# Reading a nanobody interface on a dTTP/UTP pyrophosphatase

The target is a dTTP/UTP pyrophosphatase from Bacillota, possibly a single domain of it.

Target sequence: MTDNIKTNSKTADVILASASPRRRELLEQIGVKFRICVSDADESCDIKKPDELVRFLSEKKAESVFTENPESIVIAADTVVYLEGEGIMGKPKDDADAYRMISKLSGKVNEVYTGVTVADKDGKETFAVKTEVHFKKLSEEEIREYVSSGECSDKAGAYAIQGRACVFIEKIVGDYFNVVGLPLSPLYDILKKKGVPFWASTI

Starting nanobody, numbered sequentially along the chain: QVQLQESGGGLVQAGGSLRLSCAASGNTFDDYLTGWYRQAPGKEREFVAAILSDGYQFYADSVKGRFTISRDNAKNTVYLQMNSLKPEDTAVYYCASDLFDYWGQGTQVTVSS

Computed backbone of the complex, before any changes:
Amino acid sequence: MTDNIKTNSKTADVILASASPRRRELLEQIGVKFRICVSDADESCDIKKPDELVRFLSEKKAESVFTENPESIVIAADTVVYLEGEGIMGKPKDDADAYRMISKLSGKVNEVYTGVTVADKDGKETFAVKTEVHFKKLSEEEIREYVSSGECSDKAGAYAIQGRACVFIEKIVGDYFNVVGLPLSPLYDILKKKGVPFWASTI
Amino acid sequence: QVQLQESGGGLVQAGGSLRLSCAASGNTFDDYLTGWYRQAPGKEREFVAAILSDGYQFYADSVKGRFTISRDNAKNTVYLQMNSLKPEDTAVYYCASDLFDYWGQGTQVTVSS
Repeated sequence: MTDNIKTNSKTADVILASASPRRRELLEQIGVKFRICVSDADESCDIKKPDELVRFLSEKKAESVFTENPESIVIAADTVVYLEGEGIMGKPKDDADAYRMISKLSGKVNEVYTGVTVADKDGKETFAVKTEVHFKKLSEEEIREYVSSGECSDKAGAYAIQGRACVFIEKIVGDYFNVVGLPLSPLYDILKKKGVPFWASTI
Repeated sequence: QVQLQESGGGLVQAGGSLRLSCAASGNTFDDYLTGWYRQAPGKEREFVAAILSDGYQFYADSVKGRFTISRDNAKNTVYLQMNSLKPEDTAVYYCASDLFDYWGQGTQVTVSS
């Protein structure tokens, strides 16, 4: 039975509403054809619970892009790092802030939350995924070297597990792709229901 | 538990110098990042400079070469030497310590042209 190739892809217009190179690479990894269209929606809000925040922001991004692309399937995501006692840790404002963030994460367990919204003509579907990330205790020199690498500046919590920070992480409990920025397993289930092809890997 | 007192602010003409001091008191203040932020009217608070307990220094690009941060551990004091001051350096300067968990009340720096 070799005729399982999906043929509905000619009508699927999939948009990734994210400028993140990491999310683009992840979606490419599972063989989805898509284009990028980035939201400029205002992301300010007072939500303090990380799962609620990433759901809300992913919805806002998806709705903004979907409004301009009502015939498309829009994927949006938002990722935060949460640390007990510190709260939600966004992107560092500068290298000193990156040093502060990594120093606070050192030797502790942080939680990475990614919210994902898929919007199309039938409505929207939103979920959030939590993953624990266990940091080794780091020396000040290790933190300074990492911050000076330039890797921190566009990352929640000032680190990227896919990059050089991988050597600081003892283990994770949960979904690795969630920590990178796009939890592929539950996203796949939604896209599959919508008929998005995955296995047509040529071109 | 850490209290910060800034001093050394004031009015200075462009091209002049000021030295700000941040004295810390309390018994939990030790090996962390201490530094300076500033806020001009109508603008967001912005990073200026910071120093670690071992003397490693961070600077904003806008102040590199003009400002020098230093630390006197015996006095529990961090200094900001501001040279070649410009009108755009006018702001309230805040000291922050212990990975920026504690903030002072600020000291005004005004640079006239």

Every structure and every change in binding described here is a computer model's prediction; nothing was measured in the laboratory.

## Where CDR1 and CDR2 meet the helices

The first candidate is L33P/Y56E, made in the starting nanobody, which serves as the parent sequence. Taken together, these edits are predicted to bind the target far less tightly than the parent. In the parent, L33 in CDR1 rests against the target's A96, and Y56 in CDR2 lies against the target's R144. With both edits in place, the model finds no placement it trusts for either residue. Proline is rigid and glutamate has no aromatic ring, so both original contacts may suffer, but the pair cannot be separated. The parent is unchanged.

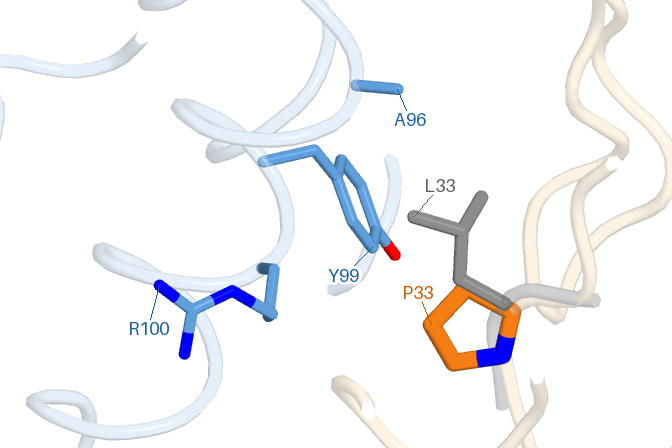
The L33P edit, with the old side chain in gray, the new one in orange and target residues A96, Y99 and R100 in blue, the variant being laid onto the earlier design's pose. Only one of the repeated predictions is pictured each time, with dashes for its possible hydrogen bonds; the text follows the consensus of the predictions, so the two can differ.

Introduce L52R/Y56F and what you get is a large predicted decline in binding. L52, in CDR2, sits against the target's Y99, while Y56 again covers R144. The variant's pose is too uncertain to say where R52 or F56 ends up. Arginine puts a positive charge where a greasy side chain met an aromatic ring, which is a plausible source of trouble. Phenylalanine keeps the ring of Y56 but drops its hydroxyl, and its share of the loss is unknown. The parent stays as it was.

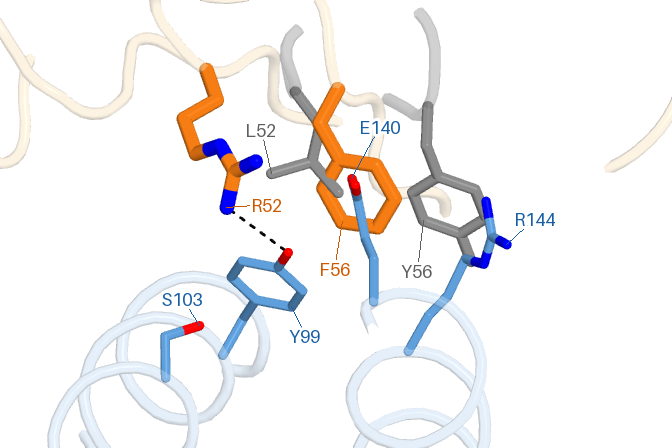
The L52R/Y56F edits near target residues Y99, S103, E140 and R144.

## The CDR3 tip

Next comes L99F, a single edit in CDR3. So, the variant versus the parent sequence: the variant is predicted to bind much weaker. L99 reaches three target residues on one helix, R100, S103 and K104. The phenylalanine has no reliable modelled position there. Both side chains are hydrophobic, so the likelier problem is shape: a flat, bulkier ring may not fit where branched leucine does. The parent keeps L99.

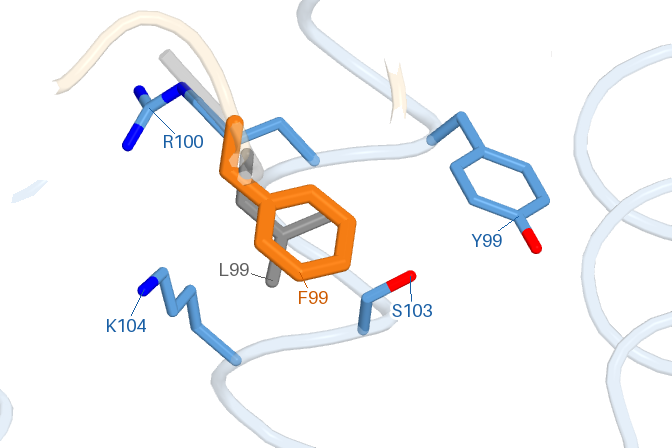
The L99F edit near target residues Y99, R100, S103 and K104.

It is Y56D/F100W that is being evaluated now, and the result is predicted to be a far looser binder than the parent. Y56 contacts R144, and F100, beside L99 in CDR3, contacts the target's A96 and R100. Neither replacement is placed with confidence. Aspartate could in principle attract R144, but it is short and has no ring; tryptophan is larger than phenylalanine. Either edit, or both, could be responsible. Neither is carried forward.

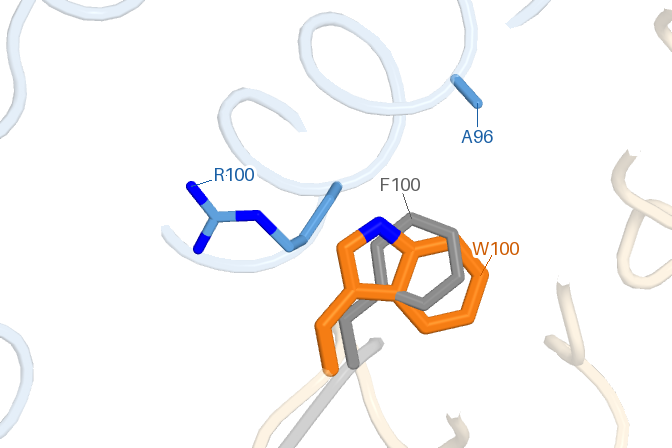
The F100W edit near target residues A96 and R100, with the variant laid onto the earlier design's pose.

## Back to the CDR1 and CDR2 contacts

Against the target, the L33M/L52I candidate is predicted to perform better than the parent sequence. L33 met only A96; M33 instead lies along Y99 and R100. At position 52, isoleucine keeps leucine's contact with Y99. Methionine's long, flexible, hydrophobic side chain may suit this helix surface, though the edits came together and the credit cannot be divided. Both edits are kept, so the parent now carries M33 and I52.

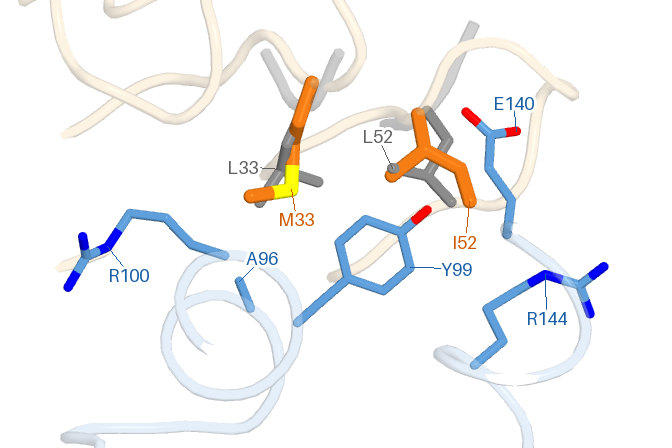
The L33M/L52I edits near target residues A96, Y99, R100, E140 and R144.

Y32P/Y56D on the target: a probable impairment, and a large one by prediction. Y32, in CDR1, has only slight contact with the target's K137 and E140, whereas Y56 makes the fuller contact with R144. The model gives no dependable position for P32 or D56. Proline's stiffness could disturb CDR1, and aspartate again removes the ring facing R144, but this pair doesn't show which matters more. The parent is unchanged.

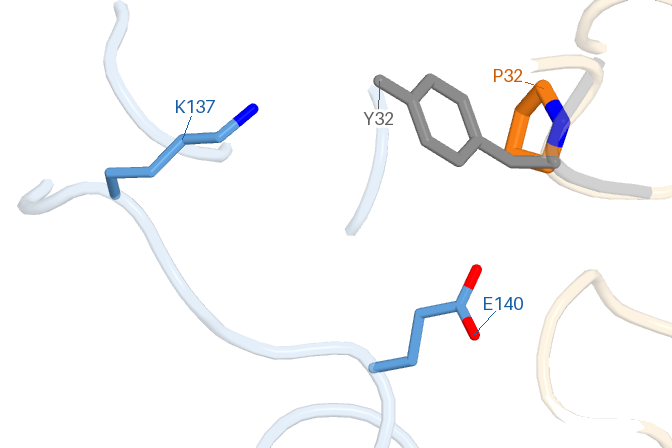
The Y32P edit near target residues K137 and E140, with the variant laid onto the earlier design's pose.

Now Y56Q alone. Taken on its own, this variant is predicted to bind the target far less tightly than the parent sequence. Here the loss belongs to position 56, with no partner edit to share it. Glutamine is polar and uncharged but has no aromatic ring to lie against R144, which is probably what is missed. The model is unsure of its placement, so the lost contact itself is not seen directly. Y56 stays.

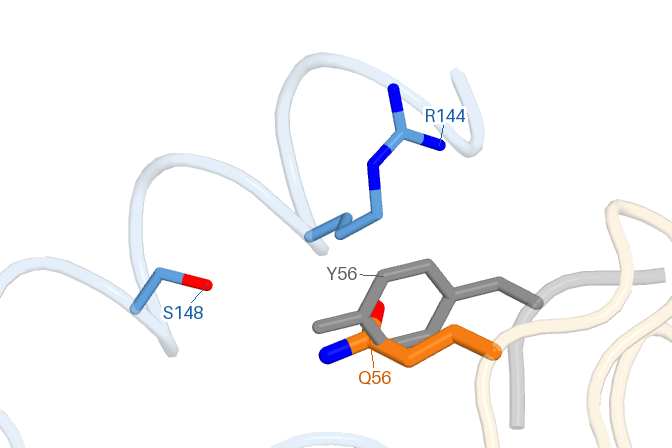
The Y56Q edit near target residues R144 and S148.

Introduce I52V/Y56Q and what you get, in the model, is a steep decline in binding. I52 touches the target's Y99 and Y56 touches R144; neither replacement has a confident position. Since Y56Q is predicted to be very costly by itself, it is enough to account for the result. Whether the slightly smaller valine helps or hurts can't be read from this candidate. The parent keeps I52 and Y56.

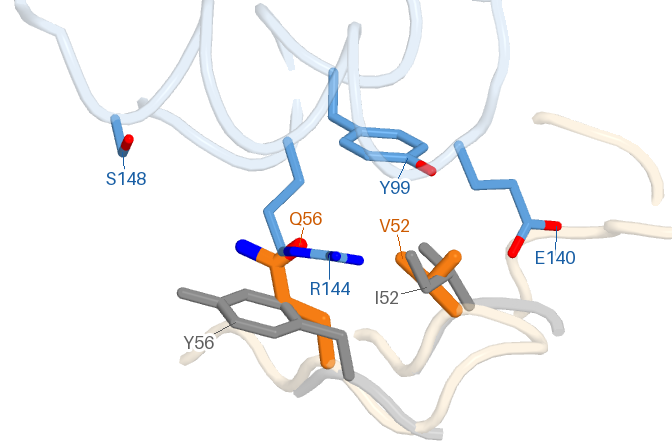
The I52V/Y56Q edits near target residues Y99, E140, R144 and S148.

## Facing R100, K104 and E140

Position 99 returns with L99E. So, the variant versus the parent sequence: the variant is predicted to bind weaker, a plain loss rather than a drastic one. E99 still contacts the target's S103 and K104 but gives up R100. A negative charge might be expected to do well near these basic residues, yet it doesn't appear to repay the loss of leucine's hydrophobic contact. L99 remains in the parent.

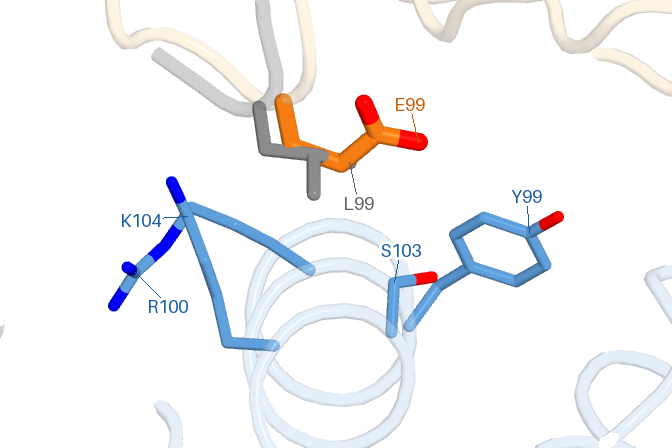
The L99E edit near target residues Y99, R100, S103 and K104.

It is D54N/L99V that is being evaluated, and the model expects a much looser binder than the parent. In CDR2, D54 forms a salt bridge with the target's R144 while sitting close to E140, which has the same negative charge. N54 keeps only faint contact with E140, E141 and R144. V99 reaches K104 alone, and the binder's M33 also loses R100. Valine is shorter than leucine, which may explain its reduced reach, but the two edits are not separated. The parent is unchanged.

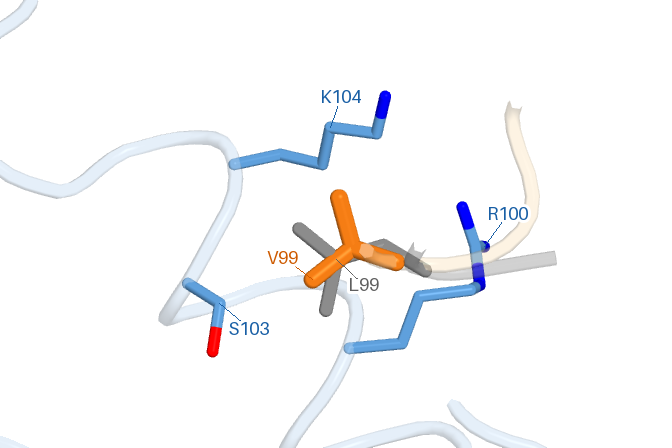
The L99V edit near target residues R100, S103 and K104.

Against the target, the Y32A/D54S candidate is predicted to perform better than the parent sequence. Y32 had only slight contact with K137 and E140, and A32 keeps just a trace of it with E140. S54 gives up the salt bridge with R144 but gains two hydrogen bonds to E140, one from its backbone. Replacing a negative charge beside E140 with a small polar group is a reasonable explanation, although Y32A may contribute too. Both edits enter the parent, which now has A32 and S54.

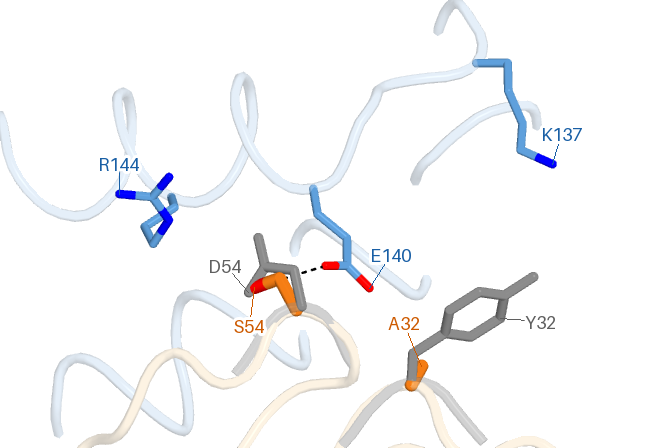
The Y32A/D54S edits near target residues K137, E140 and R144.

S53P/F100T on the target: a probable impairment, predicted to be large. S53, next to S54 in CDR2, hydrogen-bonds to E140, and P53 has no steady contact at all. T100 keeps only a weak touch on the target's D97 and R100, where F100 lay against R100. The disturbance spreads: S54 loses its backbone hydrogen bond to E140, and L99 swaps S103 and K104 for A96. Threonine is smaller and lacks a ring, so poorer cover over R100 is likely, but two edits are in play. Neither is kept.

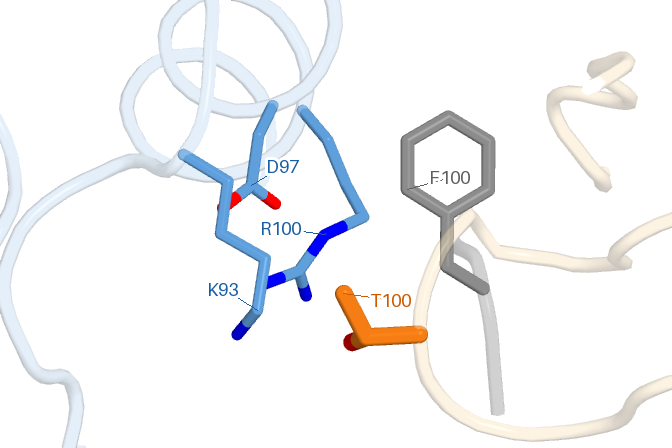
The F100T edit near target residues K93, D97 and R100, with the old binder laid onto the new pose.

Next is S54R/L99D. Taken as a pair, these edits are predicted to bind the target far less tightly than the parent sequence. S54 holds E140 through its hydrogen bonds, and L99 covers R100, S103 and K104. The model commits to no position for R54 or D99. Aspartate is shorter than leucine and charged, so the hydrophobic contact is probably lost; arginine's effect beside E140 cannot be told apart from it. The parent is unchanged.

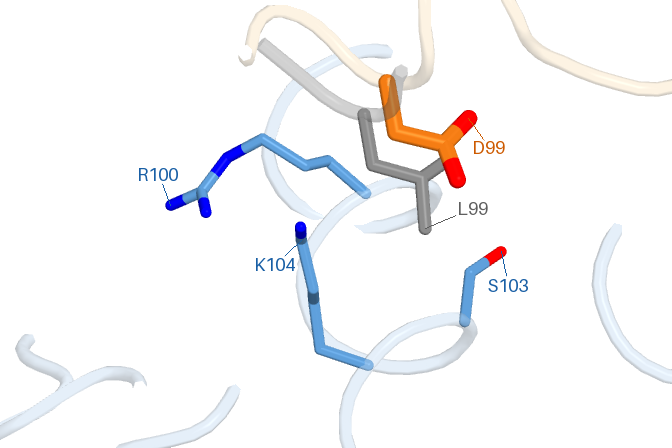
The L99D edit near target residues R100, S103 and K104.

## Around the rim

S53P now appears by itself. Introduce it and what you get is no predicted shift in binding. The hydrogen bond from S53 to E140 gives way to a marginal contact from P53, so that bond seems to add little, perhaps because S54 also holds E140. The result also bears on S53P/F100T, made in the same parent: its large loss probably depends on F100T, alone or in combination. The parent keeps S53.

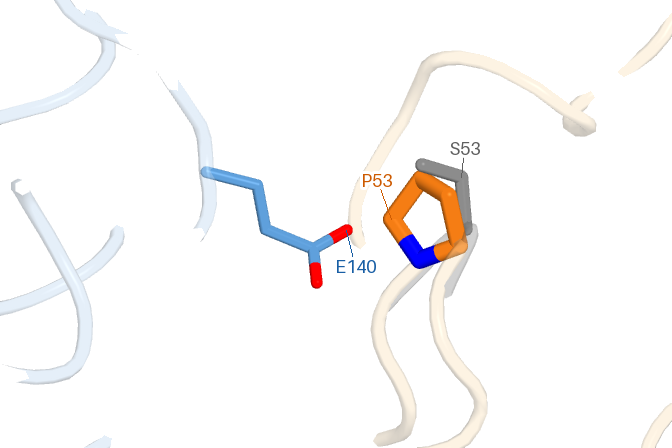
The S53P edit near target residue E140.

D98N is a single edit in CDR3. So, the variant versus the parent sequence: the variant is predicted to bind tighter. D98 had only a passing contact with the target's K104, and N98 has no steady contact with the target at all. The edit removes a negative charge, but the listed contacts don't explain why that should help. N98 joins the parent.

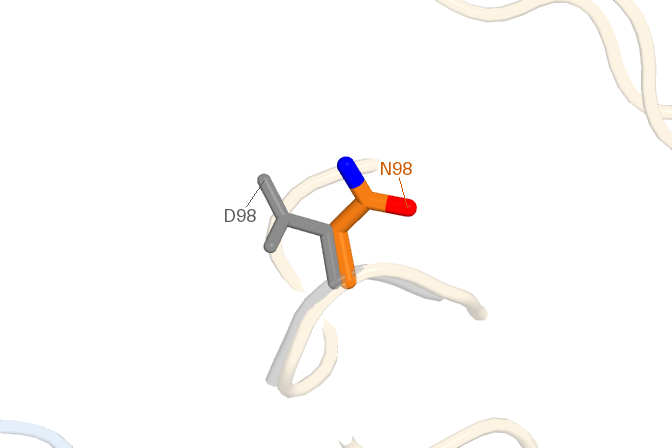
The D98N edit, with no target residue close enough to be drawn.

It is A32S/S53P that is being evaluated, and the result is predicted to be about as tight a binder as the parent sequence. A32 has no steady contact with the target, while S32 brushes Y99. P53 again trades the hydrogen bond to E140 for a slight touch. Both changes are small and sit where little contact is at stake, which fits the flat result. The parent stays as it was.

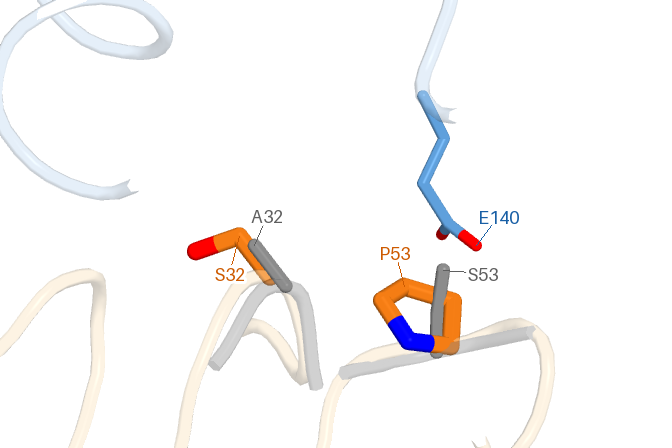
The A32S/S53P edits near target residue E140.

## The centre of CDR2 and the CDR3 tip

Against the target, the I52W candidate is predicted to perform far worse than the parent sequence. W52 still meets Y99 and adds contact with E140, and F100 gains A96. Yet S53 loses its hydrogen bond to E140, and S54 loses its backbone one. The large tryptophan ring probably crowds CDR2 and disturbs its hold on E140: more contact is not automatically better contact. I52 stays.

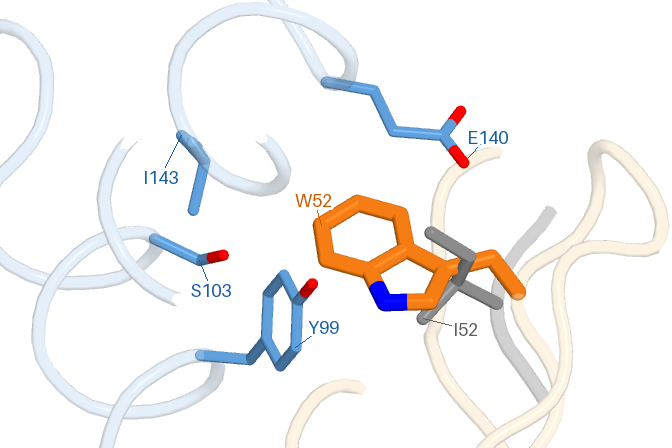
The I52W edit near target residues Y99, S103, E140 and I143.

L99Q on the target: a probable impairment, again predicted to be large. Q99 keeps S103 and K104 and even gains a backbone hydrogen bond to K104, but loses R100. A polar, uncharged side chain probably can't replace leucine's hydrophobic cover here. L99 stays in the parent.

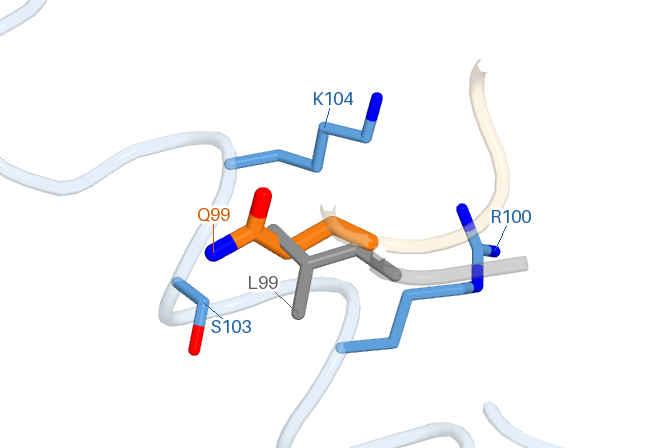
The L99Q edit near target residues R100, S103 and K104.

## The final design

The best design overall is therefore the parent with D98N, which carries L33M, L52I, Y32A, D54S and D98N together. It is predicted to bind far more tightly than the starting nanobody, through an interface the model holds with moderate confidence.

Final nanobody: QVQLQESGGGLVQAGGSLRLSCAASGNTFDDAMTGWYRQAPGKEREFVAAIISSGYQFYADSVKGRFTISRDNAKNTVYLQMNSLKPEDTAVYYCASNLFDYWGQGTQVTVSS

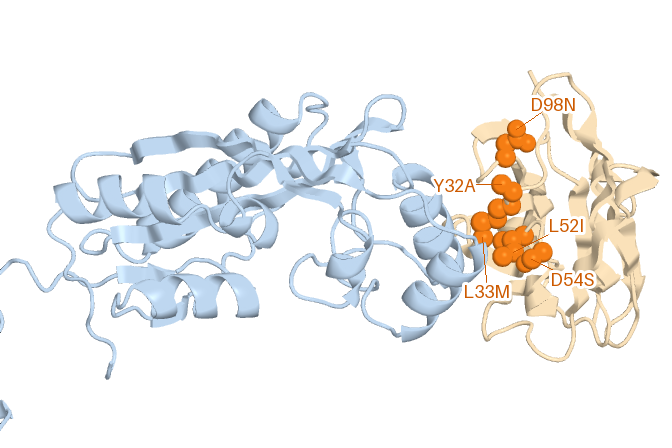
The whole final complex, with the target in pale blue, the nanobody in pale orange and the side chains that differ from the start as orange spheres.

## What this target wants from a binder

The predictions favor a hydrophobic centre on the helix that carries the target's A96, Y99, R100, S103 and K104. Binder position 99 is the clearest case: leucine outlasts every replacement tried. Phenylalanine, glutamate and glutamine each lose alone, while valine and aspartate lose only alongside other edits. Position 52 favors a medium-sized aliphatic residue touching Y99, and tryptophan is best avoided. Methionine at 33 arrived in a better design, but together with L52I. Phenylalanine at 100 looks worth keeping, though the evidence against threonine is stronger than that against tryptophan.

Around this centre, position 56 favors tyrosine against R144. Glutamine fails there by itself; the acidic residues and phenylalanine were tried only in pairs. Near E140, a small polar residue such as serine at 54 looks better than an acidic one, with the caveat that D54S came with Y32A. Positions 32 and 53 tolerate small changes, and asparagine at 98 is favored for reasons the contacts don't reveal. F47, F58 and D101, which pairs with K104, also line the modelled interface, but none was varied, so their importance remains untested.